A protein surface made of strands and a neighbouring loop sets a binder two chemical tasks. It must cover nonpolar side chains closely enough to displace water, and it must find partners for the backbone groups and charges that it buries along the way. Here the surface belongs to an integrase catalytic domain-containing protein from Austropuccinia psidii MF-1, and the binder is a nanobody. All structures and effects come from computation, and none has been measured in an experiment.

Target sequence: MIKIQEPSRPWEIVHMDWVTGLPPGVDRSYNSFLVVVDRFSKTPIFLPCHKDDTAMDTALLIWNRLVSWTGIFTNIISDRDPKFTSALWTNIN

Starting nanobody: QVQLQESGGGLVQAGGSLRLSCAASGTIDSIIASGWYRQAPGKEREFVATILGDGSTLYADSVKGRFTISRDNAKNTVYLQMNSLKPEDTAVYYCAVDILEGGIYRYWGQGTQVTVSS

Predicted complex (target, then binder):
């Protein structure tokens, strides 16, 4: 059985999920947002994005808005297509 | 600007229930998530639960199965139903909303005290 190690610090291991149903009145330059959950504290952070963003677009978003102050994650857990998740990991690193 | 008003806190015996409410007013059309956080004396504020615009929910492990977050869109009010309360749930509970306006920003209520006696 392969288990994900428990994190030793905030923002070491994160869960990611994308949300596409935005409520009325939100800024129309976005059509989705990324939910990033710190496995250490369980705290969610939300990042605005587009559902058509590529793995590269998503990597730039994460780098600029999150990794710039959190540091690099050792693991990303996501329900999204494994090929996308692998590409995302490669582009962040 | 958004204003948040929490209510429903109080003193309750262990095993009891409370329902917290958070009414939002002001610039509410851009809210993408509404949630609850709590802070016990001498501890950092911690996540409890959130509900997203699509109705999906997220819970801290410590409250999953006991707490339920819900929303009444007509009243712009978010609720936290807290069942099977334990003394460890004692804290000030803060409502929070995340607003998408050129970025995503989190805004906080003033908090409501929940005290669970053993």
């Amino acid at each position: 059985m392969i288990k994900i190690q428990e994190p030793s610090r905030p923002w070491e291991i994160v869960h990611m999920d994308w949300v596409t149903g935005l409520p009325p009145g939100v800024d129309r330059s976005y059509n989705s947002f990324l939910v990033v959950v710190d496995r250490f504290s369980k705290t969610p952070i939300f990042l605005p994005c587009h559902k058509d963003d590529t793995a590269m677009d998503t990597a730039l978003l994460i780098w600029n808005r999150l990794v710039s102050w959190t540091g690099i994650f050792t693991n990303i857990i996501s329900d999204r297509d494994p090929k996308f998740t692998s590409a995302l990991w490669t582009n962040i690193n | 600007q958004v204003q948040l008003q929490e209510s429903g806190g109080g003193l309750v015996q262990a095993g009891g229930s409370l329902r917290l409410s958070c009414a939002a007013s002001g610039t509410i059309d851009s809210i993408i998530a509404s949630g609850w956080y709590r802070q016990a004396p001498g501890k950092e504020r911690e996540f409890v639960a959130t509900i997203l615009g699509d109705g999906s929910t997220l819970y801290a492990d410590s409250v999953k199965g006991r707490f339920t977050i819900s929303r009444d869109n007509a009243k712009n009010t978010v609720y936290l139903q807290m069942n099977s309360l334990k003394p460890e749930d004692t804290a000030v509970y803060y409502c929070a909303v995340d607003i998408l306006e050129g970025g995503i920003y989190r805004y906080w209520g003033q908090g409501t005290q929940v005290t669970v006696s053993s």

Residues are numbered sequentially along each chain, not by an antibody scheme. At the start, nanobody Ile32, Ala33, Leu52, Asp98 and Ile104 gather around Phe46 on a target strand. The framework meets the target's Lys42 to Pro44, while CDR1 and CDR3 reach the target loop running from Leu22 to Tyr30. Each candidate carries mutations in the template, the best nanobody so far, and is compared with it.

Arg106→Ile, in CDR3, is predicted to destabilize the complex greatly. The arginine donates a hydrogen bond to the backbone of target Pro44, and with isoleucine no reliable binding arrangement emerges. A short, branched hydrocarbon has neither the reach nor the polar tip of arginine, and either could matter.

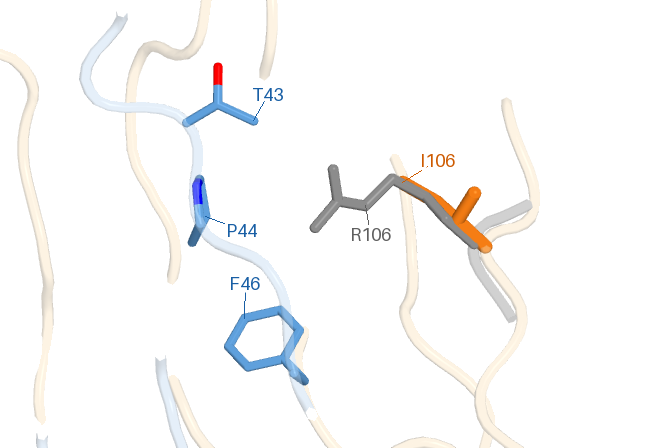
Arg106→Ile laid onto the template's pose near target Thr43, Pro44 and Phe46, with the old side chain gray, the new one orange and target residues blue. These views use one predicted model apiece and draw its polar contacts as dashes; a bond that most other predictions lack is treated as absent in the text.

Asp29→Gln, in CDR1, leaves the predicted stability about where it was. The aspartate only grazes the target loop from Pro23 to Val26, and glutamine grazes Pro23 and Pro24. With so little contact, removing the charge appears to matter little.

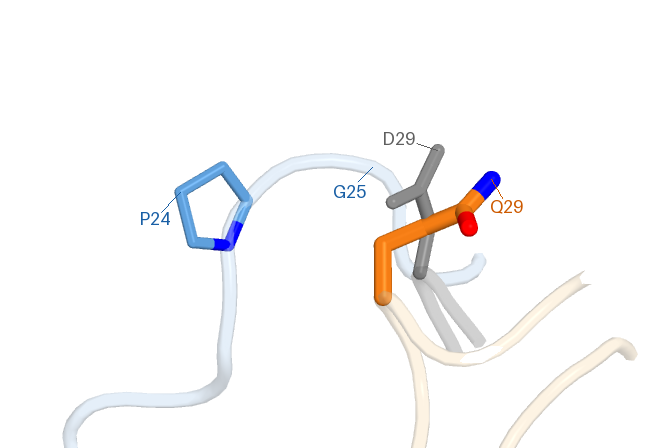
Asp29→Gln beside target Pro24 and Gly25.

With Asp29→Leu, the nanobody is about as likely to bind as before, by the model. Leucine makes no lasting contact with the target, so its nonpolar surface seems to find nothing to cover. The starting design remains the template.

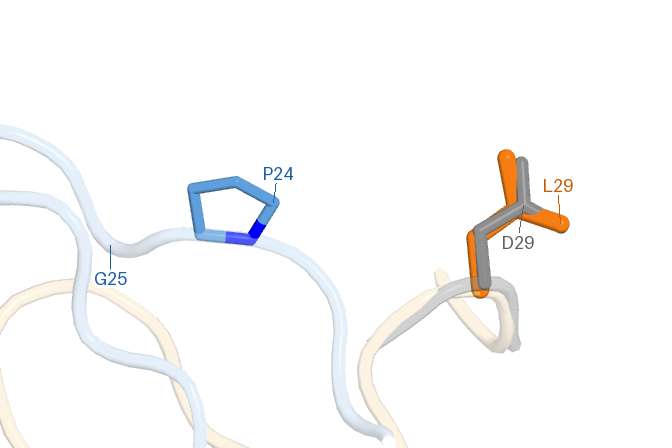
Asp29→Leu beside target Pro24 and Gly25.

The combination of Leu58→Glu, Ile104→Tyr and Arg106→Met makes binding far less likely, by the model. In the template, Leu58 rests on target Pro44, and Ile104 lies against target Phe46, Leu47 and Pro48. The candidate, which has no dependable pose, brings a charge to one nonpolar contact, enlarges the side chain at another and removes the arginine. Their separate costs cannot be told apart.

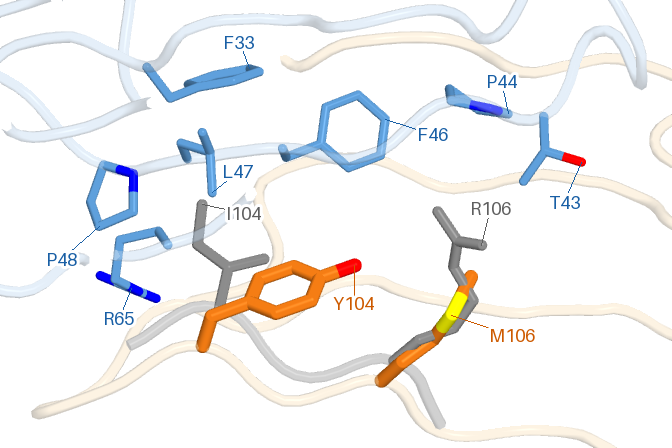
Ile104→Tyr and Arg106→Met laid onto the template's pose, with target residues including Pro44, Phe46, Leu47 and Pro48.

A large destabilization is predicted for Ile32→Val, Asp98→Pro and Arg106→Lys together. Ile32 spans target Pro23, Phe33 and Phe46, and Asp98 also touches Phe46, but the candidate cannot be placed with confidence. Valine is shorter than isoleucine, proline restricts the backbone, and lysine keeps arginine's charge without its flat guanidinium group. Any of these could be responsible.

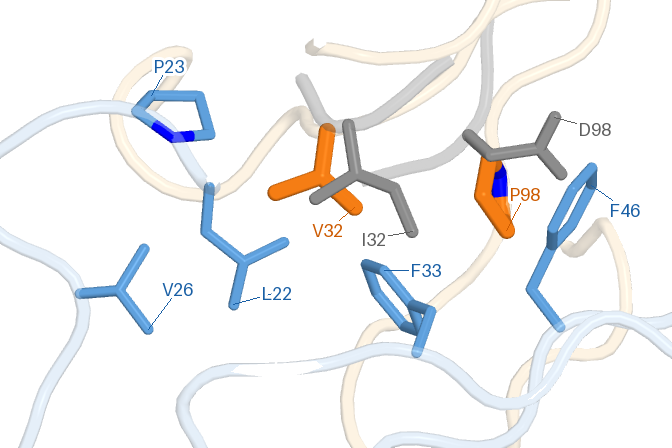
Ile32→Val and Asp98→Pro near target Leu22, Pro23, Val26, Phe33 and Phe46.

Asp98→Val alone leaves the nanobody much less likely to bind, by the model, and without a well-defined pose. Valine might seem a better neighbour than aspartate for the ring of target Phe46, so that contact does not explain the result. The aspartate may help to hold CDR3 in shape.

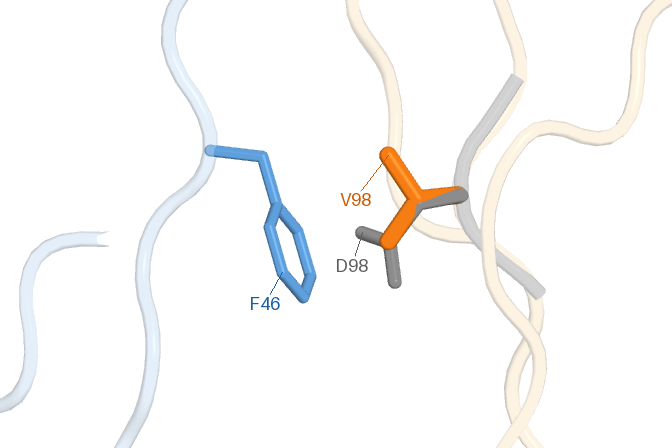
Asp98→Val laid onto the template's pose beside target Phe46.

Ser30→Phe has no appreciable effect on predicted stability. The serine's hydrogen bond to the backbone of target Gly25 gives way to a ring lying on target Leu22 and Pro23. Meanwhile nanobody Ile32 loses target Pro23, and Arg106 loses its hydrogen bond. Gains and losses seem to cancel, and the mutation is not kept.

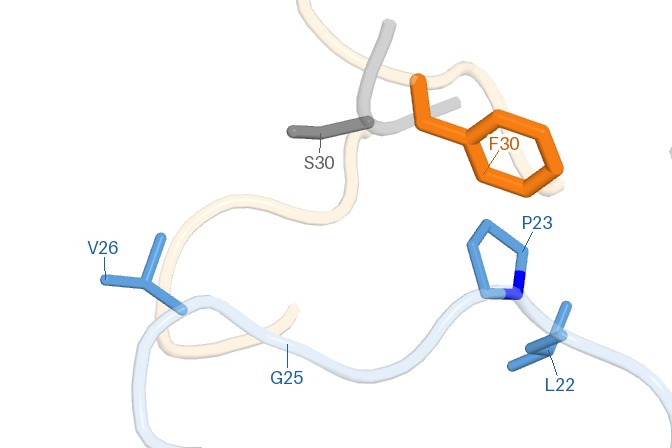
Ser30→Phe near target Leu22, Pro23, Gly25 and Val26.

Ala33→Ile is predicted to destabilize the complex severely. The alanine's methyl group sits against target Phe46, whereas the isoleucine candidate finds no convincing fit. There is probably too little room beside the ring for a larger, branched side chain.

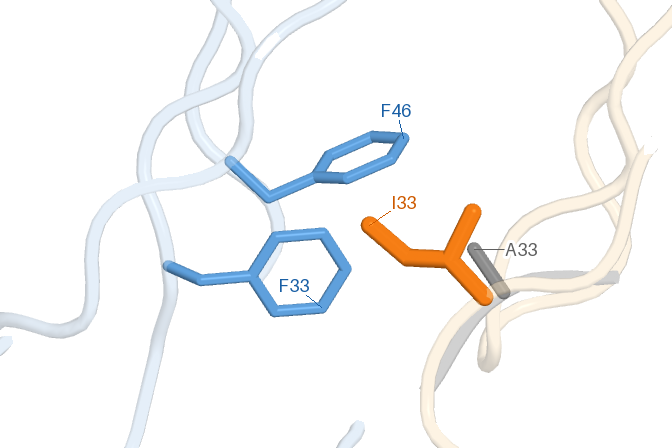
Ala33→Ile laid onto the template's pose near target Phe33 and Phe46.

For Ile31→Met, the model finds binding neither more nor less likely. Both side chains merely brush target Pro23. The hydrogen bonds from nanobody Ser30 and Arg106 disappear without evident penalty, which suggests that neither is essential by itself. The template is unchanged.

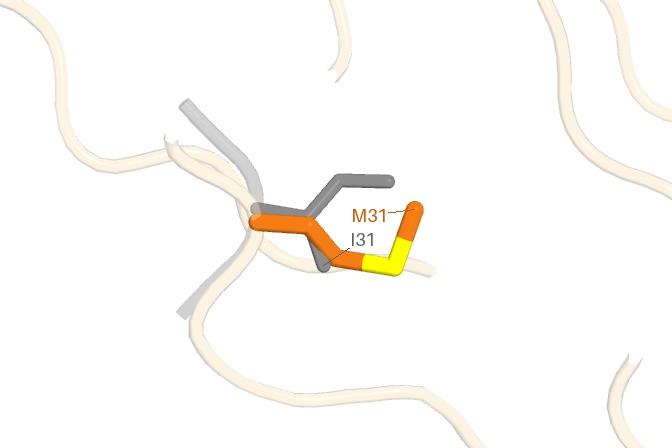
Ile31→Met, with no target residue near enough to be drawn.

Gly53→Ser, in CDR2, is predicted to stabilize the complex. Glycine has no steady contact, while serine reaches target Pro23. Nanobody Asp54 now lies against target Val19, and Asp61 against target Lys42, although the Ser30 and Arg106 hydrogen bonds are lost. The small side chain plausibly fills a gap and steadies CDR2. This candidate becomes the template.

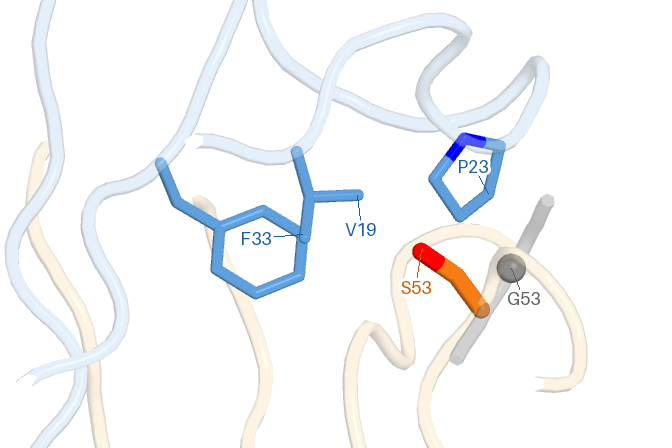
Gly53→Ser among target Val19, Pro23 and Phe33.

Arg106→Tyr makes binding far less likely, by the model, and yields no trustworthy pose. In this template the arginine only skims target Pro44 and Phe46, so a lost hydrogen bond cannot be the explanation. Every candidate that replaces it fares badly, perhaps because its shape or charge supports CDR3 in ways the contacts do not reveal.

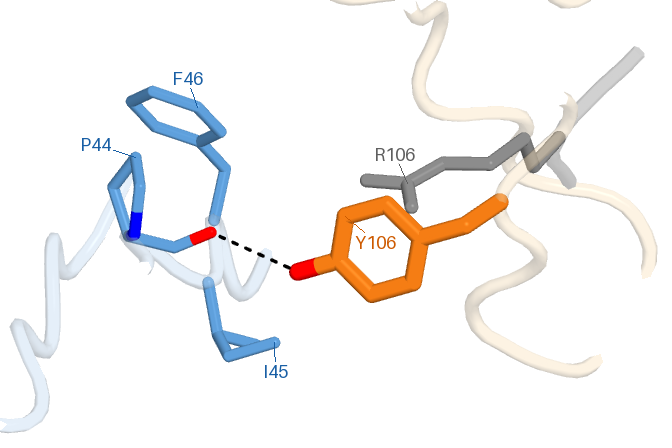
Arg106→Tyr near target Pro44, Ile45 and Phe46.

Together, Ser30→Arg, Leu52→Ile and Glu101→Arg make the nanobody more likely to bind, by the model. Ser30 simply rests on target Gly25 and Val26, whereas Arg30 lies along Pro23 and Gly25 and hydrogen-bonds to the backbone of Pro23 and Asp27. Arginine suits such a loop, offering a long stem for packing and several donors for exposed carbonyls. Ile52 touches target Phe33, Val35 and Phe46, where leucine in the template reaches only Phe46. Arg101 comes just within reach of target Asp27, while the glutamate has no steady contact.

Elsewhere, nanobody Asp29 gains a hydrogen bond to the backbone of target Val26, and nanobody Thr50 meets target Pro44, though Asp61 packs less closely on target Lys42. No single mutation can be credited, and all three pass into the template.

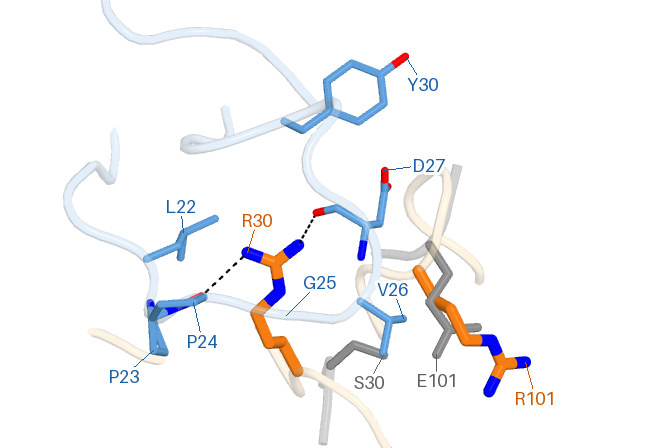
Ser30→Arg and Glu101→Arg along the target loop from Leu22 to Asp27, with target Tyr30.

Asp54→Asn is predicted to stabilize the complex further. Both residues lie on target Val19, but the aspartate also sits close to the negative charge of target Asp17. The neutral amide keeps the shape and presumably relieves the repulsion. Nanobody Arg30 adds a hydrogen bond to the backbone of target Gly25, Leu100 reaches target Leu22, and Arg106 regains its bond to target Pro44. The mutation is carried forward.

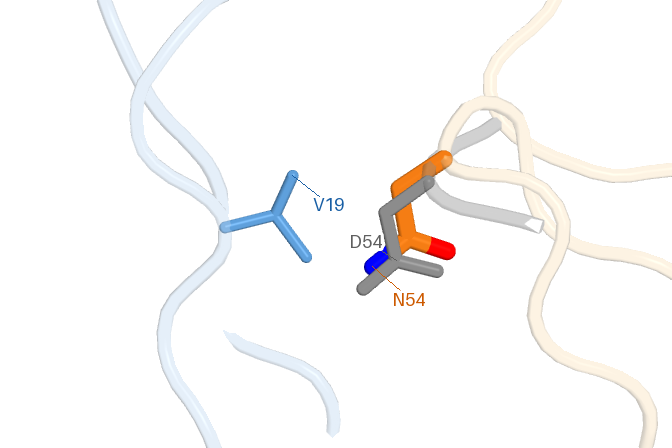
Asp54→Asn beside target Val19.

Asp29→Asn lowers the likelihood of binding, by the model. Despite the like charge of target Asp27 nearby, Asp29 now lies on target Gly25 and Val26 and hydrogen-bonds to the backbone of Val26 and Asp27. Asparagine keeps only a faint touch on Val26. Nanobody Arg30 and Arg106 each lose a hydrogen bond, and Ile32 leaves target Pro23. A position that was tolerant in the starting design appears to matter once it engages the loop, so the aspartate stays.

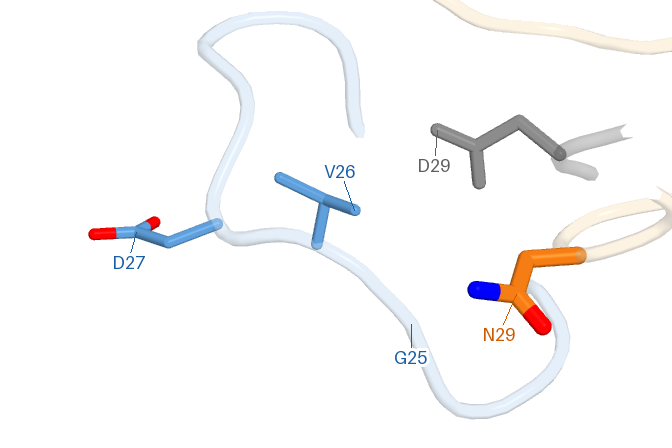
Asp29→Asn beside target Gly25, Val26 and Asp27.

Asp29→Ile, Ile32→Leu and Leu100→Ile in combination are predicted to destabilize the complex greatly, and no credible pose remains. Isoleucine cannot make the aspartate's side-chain hydrogen bonds. The other mutations shift a branch point, at position 32 against target Pro23, Phe33 and Phe46, and at position 100 against target Leu22, Asp27 and Tyr30. Shape may count even between isomers, but these effects are not separated.

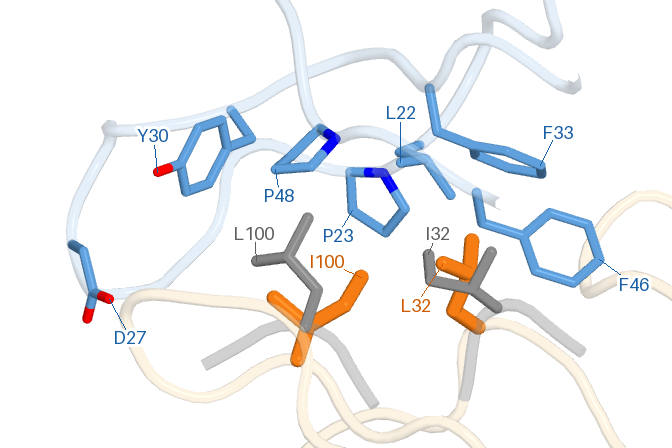
Ile32→Leu and Leu100→Ile among target residues including Leu22, Pro23, Tyr30, Phe33 and Phe46.

With Asp29→Ser, Arg30→Ser and Ile104→Leu, the nanobody is less likely to bind, by the model. Neither serine keeps steady contact with the target loop, probably for lack of reach. Leu104 retains target Phe46 and Pro48 but misses Leu47. Nanobody Leu100 loses target Leu22 and gains Pro48, and Arg106 loses its hydrogen bond. The weakened hold on the loop is a plausible cause, though not an isolated one, and the template stands.

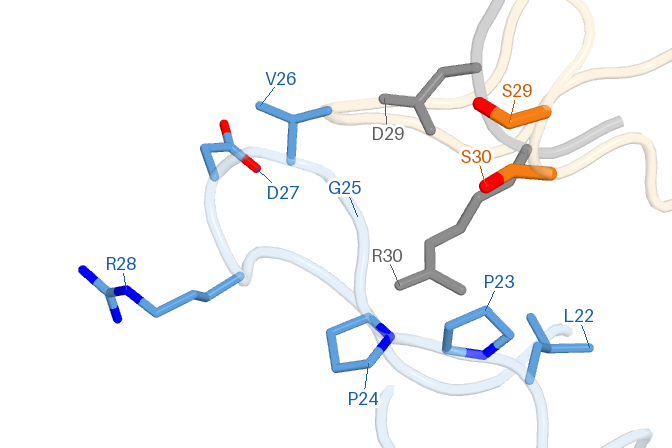
Asp29→Ser and Arg30→Ser along the target loop from Leu22 to Arg28.

The best design overall carries Ser30→Arg, Leu52→Ile, Gly53→Ser, Asp54→Asn and Glu101→Arg. By the model it is far more likely to bind than the starting nanobody, and its interface is predicted with confidence.

Final nanobody: QVQLQESGGGLVQAGGSLRLSCAASGTIDRIIASGWYRQAPGKEREFVATIISNGSTLYADSVKGRFTISRDNAKNTVYLQMNSLKPEDTAVYYCAVDILRGGIYRYWGQGTQVTVSS

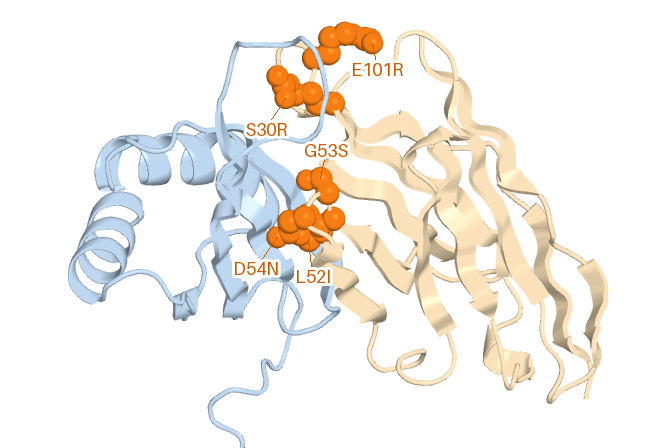
The whole final complex, with the target pale blue, the nanobody pale orange and the side chains that differ from the start as orange spheres.

For this target, the predictions favor a closely fitted cover around its Phe33 and Phe46, formed by nanobody Ile32, Ile52, Ile104 and a small Ala33. Alongside, nanobody Phe47, Thr50 and Leu58 cover target Pro44, and Asp61 forms a salt bridge with target Lys42. The target loop is best met by side chains that can hydrogen-bond to its backbone, Asp29 and Arg30, supported by nanobody Leu100 and the backbone of Gly102. In CDR2, the predictions favor a small serine at 53 against target Pro23 and a neutral amide at 54 near target Asp17. They argue against branched bulk at nanobody position 33, a negative charge at 54, and replacing Asp29 once it engages the loop. They also favor keeping Asp98 and Arg106, which appear more important than their modest contacts suggest.